The target is a DUF6924 domain-containing protein from Streptomyces.

Target sequence: MNALPAVVGRDEFDALVVRTDYHDDVSWRAVTAALAQPWGDRGDGRYAAGLHLLDDPAWAEAGVDDVVAAVRADENLAVVFLADKTTMRTAHHALLAVTTLTREECEDDEDHRRLTEFGRSFRTVPAGVHDIHANLSIGNLGFEEYAAQAHDEPEGIYRIS

Starting nanobody, numbered sequentially along the chain: EVQLVESGGGLVQPGRSLTLSCAASGFTSSSWFEGWYRQAPGKQRELVAAIFTLTLIYADSVKGRFTISRDNAKNSIYLQMNSLRPEDTALYYCARGRGKEFYKFNRYWGQGTQVTVSS

Here is the predicted structure of the unmutated complex.
């Protein structure tokens, strides 16, 4: 396996989306358009949140473990989103949200079990990316709480309410 | 030494206002996630308000009544609390951290400031 490229140019607060499927540029453009929708409120209107898109074929077919390993040193990044084959081939374009925390970064086995109670990943519609990234970054919700919400949905996909 | 010092709490009647302040020292960067959290007796600590880049985030229970702000020159954040209600009674904490730091238990907490709303 070739070494994955370094992530360069990401502002420290940007959400990170990694494209891992390179077989459908039309679907990818639909995904990026959905991700570009305004999010947030600064009190004077809605604001476009920061987003870093990794669109480089060197990431093609990178697995969850490889992506997490490539970004885990970034202390500002509690979650990463993969735009994978499923993202491209389904009408909802749901991305895979993956916790970047490893067992070594958890306090103990019980803490790690709680983090991963509903898995270490879950699916989210593109509109959820900024919401999840922001709230994990400020400790408002835990990863397992979003994963539980997705698990409770009929399709297993987190959707902004 | 890194320190966060909350102030501005007190006993007030319902409907009145308070402003909380959080002064930070010992930090060398202005790029932290910052927020106000509160904990009532017997309850878990909950987010009240936070600043995340250019976005302000509020708990539903305080939207329209509370305002968070930052003064970078004073390295301080504030919580303006208007139309206070008895259910706002809690120990209020400011916190500062970065994404994984909140999760990895490395986030720094102040001592808190008590707000009591009682008629």

All structures and binding effects here are computed, not measured.

## Variant 1: positions 55 and 98

On this prediction, arginine in place of the binder's Thr55 and asparagine in place of Arg98 would weaken binding relative to the starting design, our first reference. The variant cannot be placed reliably on the target, so only the old contacts offer clues. Thr55 lies against target Trp39 and Gly40, and Arg98 forms a salt bridge with target Glu12 that neutral asparagine cannot make. Either swap could be responsible.

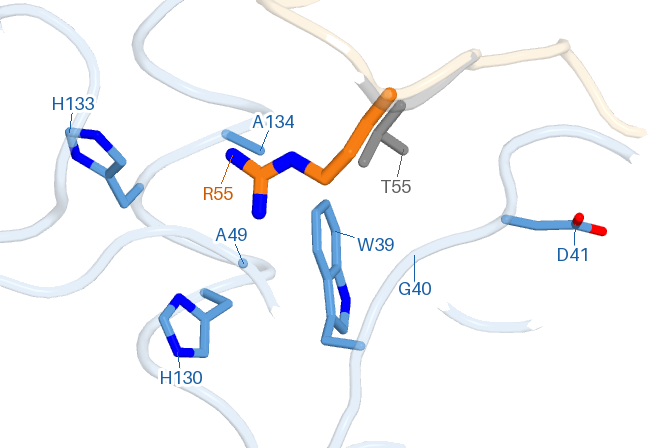
Arginine (orange) in place of Thr55 (gray), overlaid on the reference pose near target Trp39, Gly40 and Asp41 (blue). These views use one predicted model apiece and draw its polar contacts as dashes; some don't hold up in repeat predictions, and the text doesn't count them.

## Variant 2: positions 52, 53, 55 and 57

With alanine in place of Phe52, glycine in place of Thr53, isoleucine in place of Thr55 and tyrosine in place of Ile57, the predicted complex is likely far tighter than the reference. Phe52 covers target His133, Ala134, Ser137 and Ile138, whereas Ala52 meets target Phe13, which Gly53 only grazes. Ile55 takes over target Ala134, and Tyr57 keeps target Ile138 while adding a hydrogen bond to Asn140.

Less bulk in CDR2 may let its other side chains settle against this target helix, outweighing the lost salt bridges to target Glu12 and Glu75. No swap is isolated, and all four carry forward as the new reference.

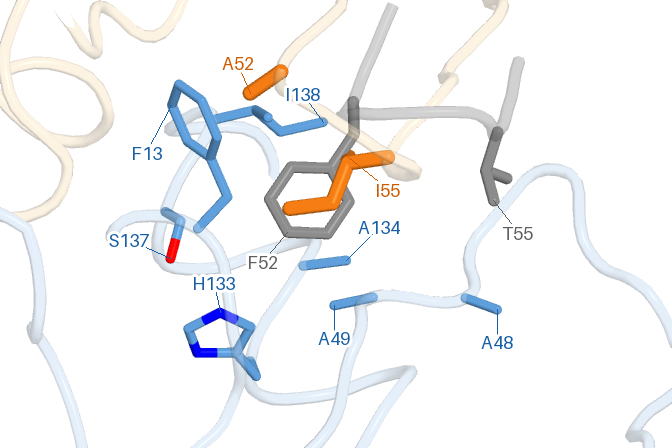
Isoleucine in place of Thr55 and alanine in place of Phe52, near target Phe13, Ala134 and Ile138.

## Variant 3: position 57

Bottom line on glutamate in place of Tyr57: much poorer predicted binding. Glutamate still reaches target Ile138 but loses both the packing and the hydrogen bond with Asn140, and binder Leu47 comes off target Ile138. A carboxylate is probably a poor substitute for a ring beside this hydrophobic side chain.

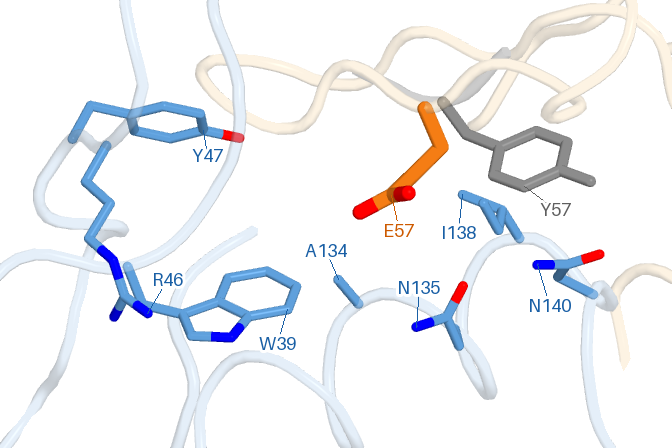
Glutamate in place of Tyr57, near target Ile138 and Asn140.

## Variant 4: positions 55, 56, 98 and 105

With threonine in place of Ile55, valine in place of Leu56, tyrosine in place of Arg98 and methionine in place of Phe105, the modelled complex seems much more loosely bound. Thr55 leaves target Ala134 for Trp39, Tyr98 loses target Asn76, and binder Ser31 drops its backbone hydrogen bond to that asparagine. Val56 sits more firmly on target Tyr47, apparently without compensating, though the blame cannot be divided among the swaps.

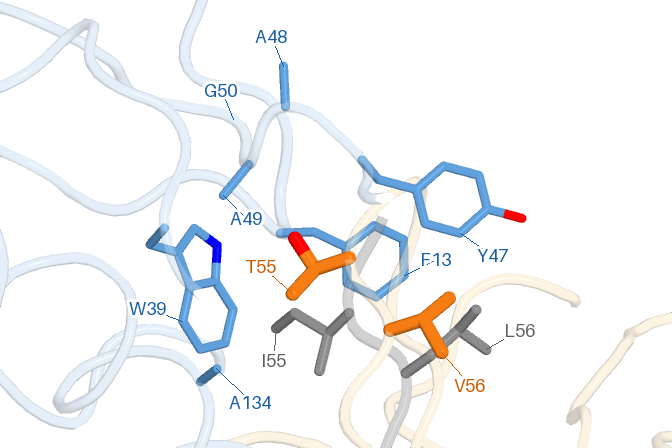
Threonine in place of Ile55 and valine in place of Leu56, near target Trp39, Tyr47 and Ala134.

## Variant 5: positions 54, 57, 98 and 99

Aspartate in place of Leu54, phenylalanine in place of Tyr57, tyrosine in place of Arg98 and serine in place of Gly99 would, on this prediction, make binding far weaker. Asp54 gives up a nonpolar contact with target Ala49, Phe57 lacks the hydroxyl that bonds to target Asn140, and Tyr98 removes a positive charge beside target Glu75. Ser99 adds a hydrogen bond to the backbone of target Ser137, but the losses seem to dominate.

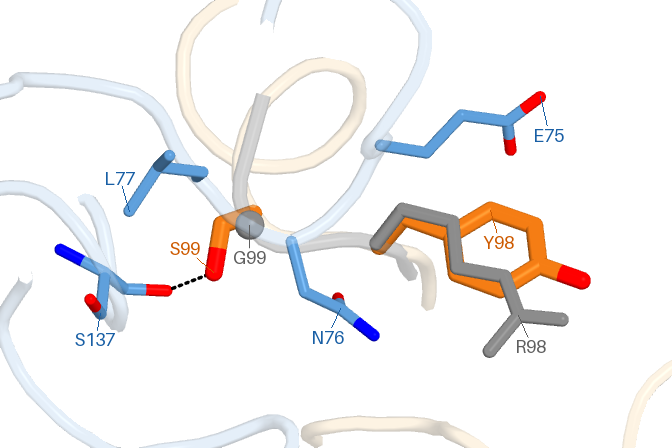
Serine in place of Gly99 and tyrosine in place of Arg98, near target Glu75, Asn76 and Ser137.

## Variant 6: positions 50 and 103

The binder bearing valine in place of Ala50 and phenylalanine in place of Tyr103 is predicted to form a looser complex than the reference. Val50 stays on target Ile138, but binder Leu47 loses that contact, perhaps through crowding. Tyr103 rests against target Leu101 and Gly142, while Phe103 merely brushes target Ile138. Either the added bulk or the missing hydroxyl could matter.

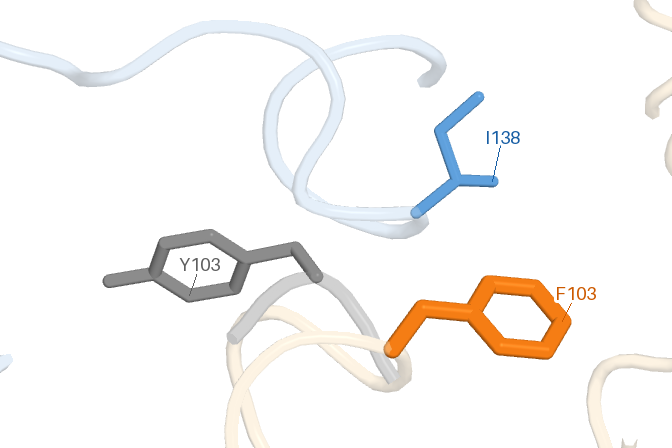
Phenylalanine in place of Tyr103 near target Ile138, with the reference binder overlaid on the new pose.

## Variant 7: position 33

Bottom line on alanine in place of Phe33: improved predicted binding. Alanine keeps target Phe13 but no longer reaches Asn76 or Ser137. Binder Leu47 also leaves target Ile138, and binder Tyr57 loses its hydrogen bond to target Asn140. These losses do not explain the gain, though the large ring may have been crowding the interface. Ala33 joins the reference.

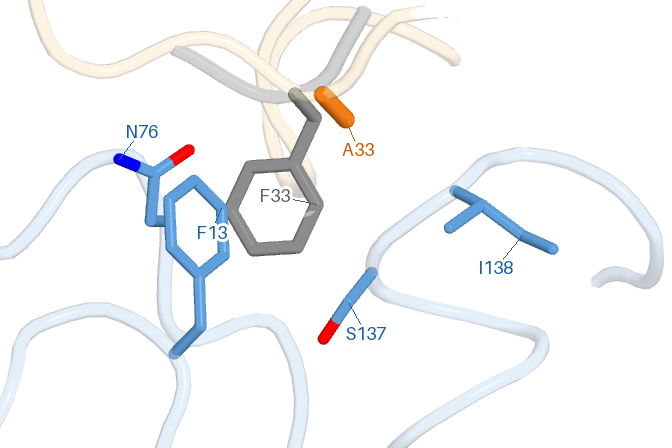
Alanine in place of Phe33, near target Phe13, Asn76 and Ser137.

## Variant 8: position 57 again

With glutamate in place of Tyr57, now alongside Ala33, the modelled complex seems far more loosely bound. Again the contact with target Ile138 survives and the one with Asn140 goes. Tyr57 has no hydrogen bond to lose in this reference, which suggests that the penalty comes from lost ring packing or the added charge.

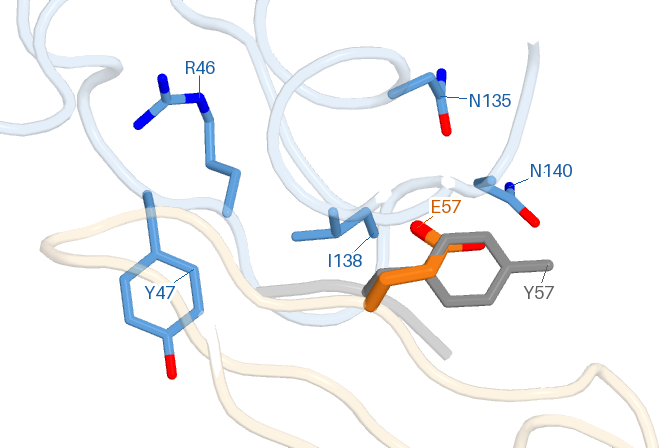
Glutamate in place of Tyr57, near target Asn135, Ile138 and Asn140.

## Variant 9: positions 57 and 100

On this prediction, phenylalanine in place of Tyr57 and serine in place of Lys100 would make binding weaker. Phe57 retains the ring's contacts, so suspicion falls on position 100. Lysine lies along target Glu75 and Leu77, bonds to the target backbone at Arg72 and Thr100, and forms a salt bridge with target Glu105. Serine finds hydrogen bonds to target Leu101 and Glu105, but has neither the reach nor the charge for this acidic patch.

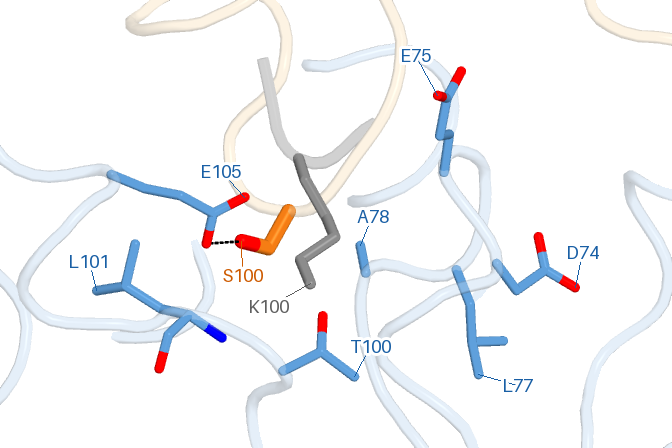
Serine in place of Lys100, near target Glu75, Leu101 and Glu105.

## Variant 10: positions 99 and 101

With serine in place of Gly99 and tyrosine in place of Glu101, the computed complex is likely tighter than the reference. Ser99 preserves glycine's backbone hydrogen bonds to target Glu75 and Asn76 and adds one to the backbone of target Ser137. Binder Glu101 only skims target Glu75, whereas tyrosine lies against target Glu75 and Leu101 and hydrogen-bonds to Glu105.

Removing a negative charge among the target's glutamates plausibly helps. Ser99 makes the same contacts in variant 5, but neither swap is tested alone. Both carry forward.

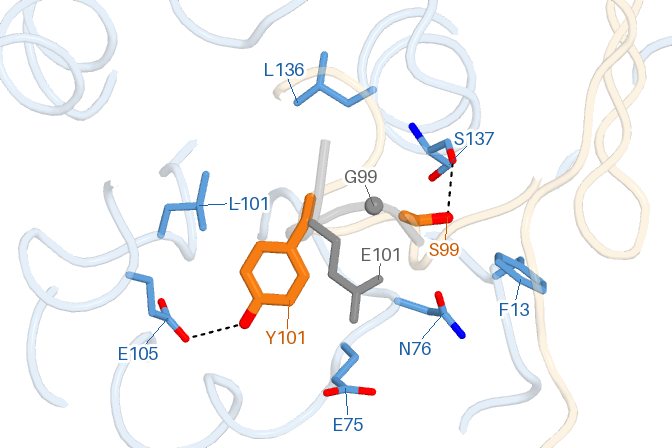
Serine in place of Gly99 and tyrosine in place of Glu101, near target Glu75, Leu101, Glu105 and Ser137.

## Variant 11: positions 54, 98, 101 and 103

Bottom line on methionine in place of Leu54, tyrosine in place of Arg98, tryptophan in place of Tyr101 and threonine in place of Tyr103: poorer predicted binding. Position 54 hardly engages the target either way, so CDR3 is the likelier cause. It loses the salt bridge from Arg98 to target Glu75 and the hydrogen bond from Tyr101 to target Glu105. Tyr103 spans target Gly139 through Gly142 and bonds to Glu145, while the short threonine finds no lasting partner.

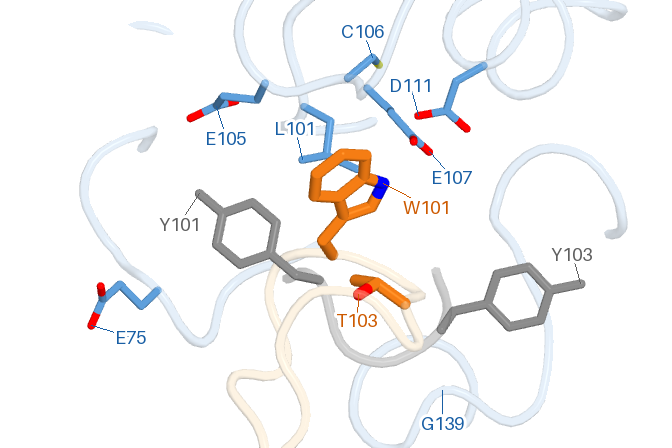
Threonine in place of Tyr103 and tryptophan in place of Tyr101, near target Leu101, Glu105 and Gly139.

## Variant 12: positions 55, 101, 102 and 105

With methionine in place of Ile55, asparagine in place of Tyr101, leucine in place of Phe102 and lysine in place of Phe105, the predicted complex seems more loosely bound. Met55 keeps target Ala134, Leu102 keeps target Ile138 and Gly139, and Lys105 meets target Glu107. Asn101, however, holds none of tyrosine's contacts, and binder Tyr103 slips off target Gly139 through Leu141. The missing ring at binder position 101 is a reasonable suspect.

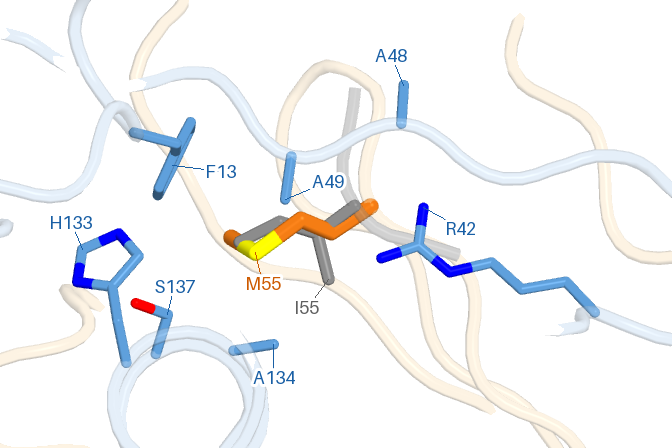
Methionine in place of Ile55, near target Phe13, Ala49 and Ala134.

## Variant 13: position 104

On this prediction, leucine in place of Lys104 would make binding stronger. Lysine forms a salt bridge with target Asp111, while leucine nestles against both that aspartate and target Leu101. Binder Tyr103 also shifts onto target Leu101, and binder Phe102 gains target Ser137. Covering a hydrophobic side chain may be worth more here than a charge pair that competes with water. Leu104 joins the reference.

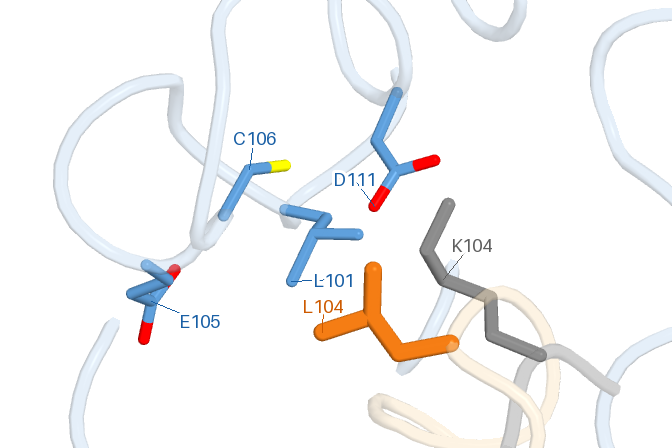
Leucine in place of Lys104, near target Leu101 and Asp111.

## Variant 14: positions 97 and 104

The binder bearing proline in place of Gly97 and tyrosine in place of Leu104 is expected to form a far looser complex than the reference. The binder shifts on the target, Tyr104 loses leucine's hold on target Leu101 and Asp111, and binder Arg98 loses its salt bridge to target Glu75. Proline may restrict a CDR3 backbone that needs glycine's freedom, or tyrosine may be too large for leucine's spot.

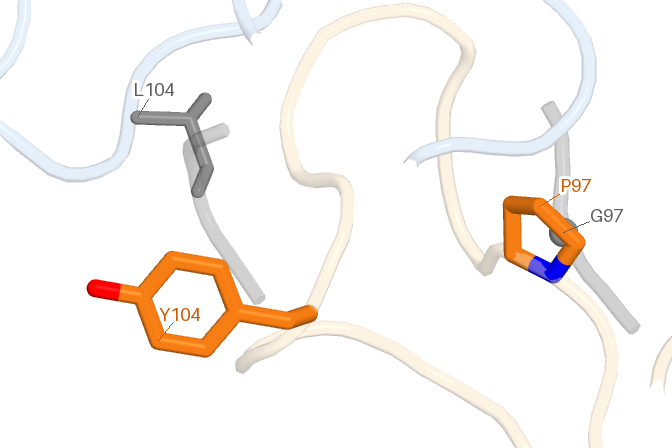
Tyrosine in place of Leu104 and proline in place of Gly97, with the reference binder overlaid on the new pose and no target residue near enough to draw.

## Variant 15: position 33 again

Bottom line on leucine in place of Ala33: much poorer predicted binding. Leucine contacts target Ile138 instead of Phe13, and binder Phe102 loses target Ser137 and Ile138, as though displaced. Since alanine also beats phenylalanine, this position appears to need a small side chain more than extra hydrophobic surface.

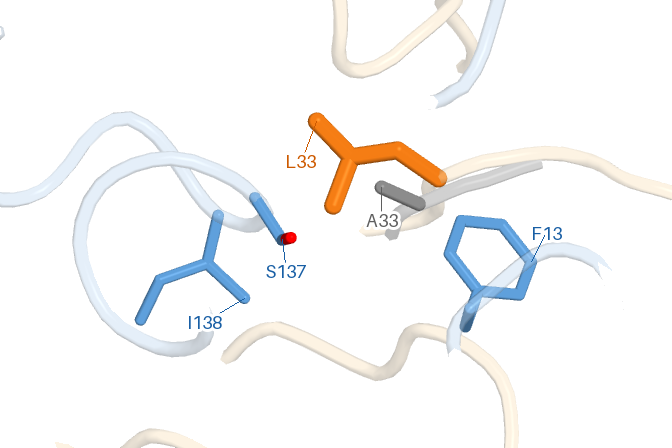
Leucine in place of Ala33, near target Phe13, Ser137 and Ile138.

## Variant 16: positions 52 and 100

With valine in place of Ala52 and leucine in place of Lys100, the computed complex seems far more loosely bound. No dependable binding geometry emerges, so any explanation is tentative. Leucine cannot reproduce lysine's salt bridge to target Glu105, echoing variant 9, and branched valine may crowd target Phe13.

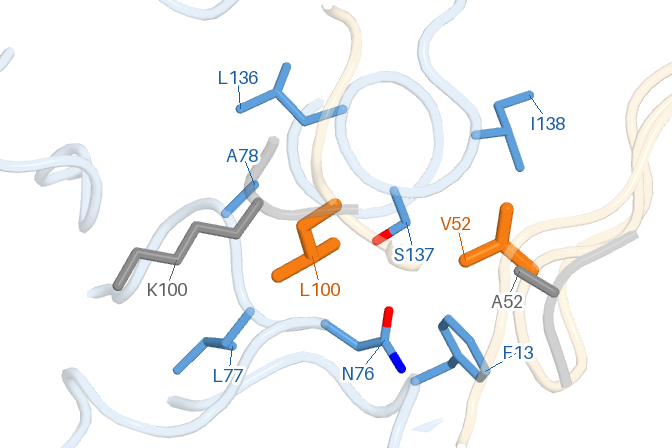
Leucine in place of Lys100 and valine in place of Ala52, overlaid on the reference pose near target Phe13, Asn76 and Leu77.

## Variant 17: positions 57 and 107

On this prediction, glutamine in place of Tyr57 and asparagine in place of Arg107 would make binding far weaker. Like glutamate, glutamine keeps target Ile138 and loses Asn140. Arg107 has only glancing contact with target Ile138 and Gly139 to give up. That points toward the missing ring at 57, even without an added charge, although the second swap may contribute.

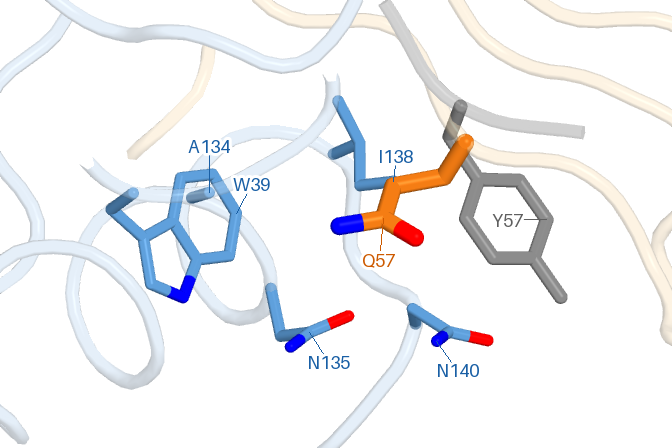
Glutamine in place of Tyr57, near target Ile138 and Asn140.

## What the predictions favor

The best design overall is variant 13, which has a confidently modelled interface and is predicted to bind far better than the start. It carries Ala33, Ala52, Gly53, Ile55, Tyr57, Ser99, Tyr101 and Leu104.

Final sequence: EVQLVESGGGLVQPGRSLTLSCAASGFTSSSWAEGWYRQAPGKQRELVAAIAGLILYYADSVKGRFTISRDNAKNSIYLQMNSLRPEDTALYYCARGRSKYFYLFNRYWGQGTQVTVSS

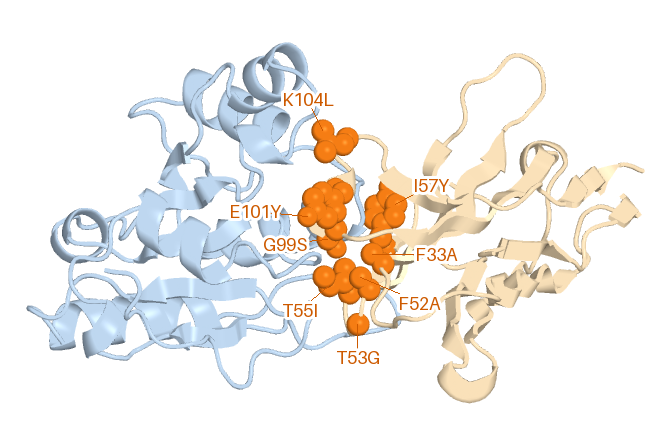
The final complex, with the target pale blue, the binder pale orange and the side chains that differ from the start as orange spheres.

Along the target's stretch from Ala134 to Asn140, the predictions favor nonpolar and aromatic cover from binder Ile55, Phe102 and especially a ring at 57, supported by Leu47 and Ala50. Facing target Phe13, they favor small residues at 33 and, less certainly, 52.

Around target Glu75 and Glu105, they favor positive charge at binder 98 and 100 and a hydrogen-bonding tyrosine at 101, with Ser99 linking target Glu75 and Asn76 to Ser137. These preferences all come from combined swaps. Near target Leu101, they favor leucine at 104 and tyrosine at 103, which in the final model also hydrogen-bonds to target Arg114 and the backbone of Asp111 and Leu115.

The predictions argue most directly against bulk at binder position 33 and glutamate at 57. They also suggest avoiding glutamine at 57, neutral residues at 98 or 100, short side chains at 101 or 103, and proline at 97 combined with tyrosine at 104.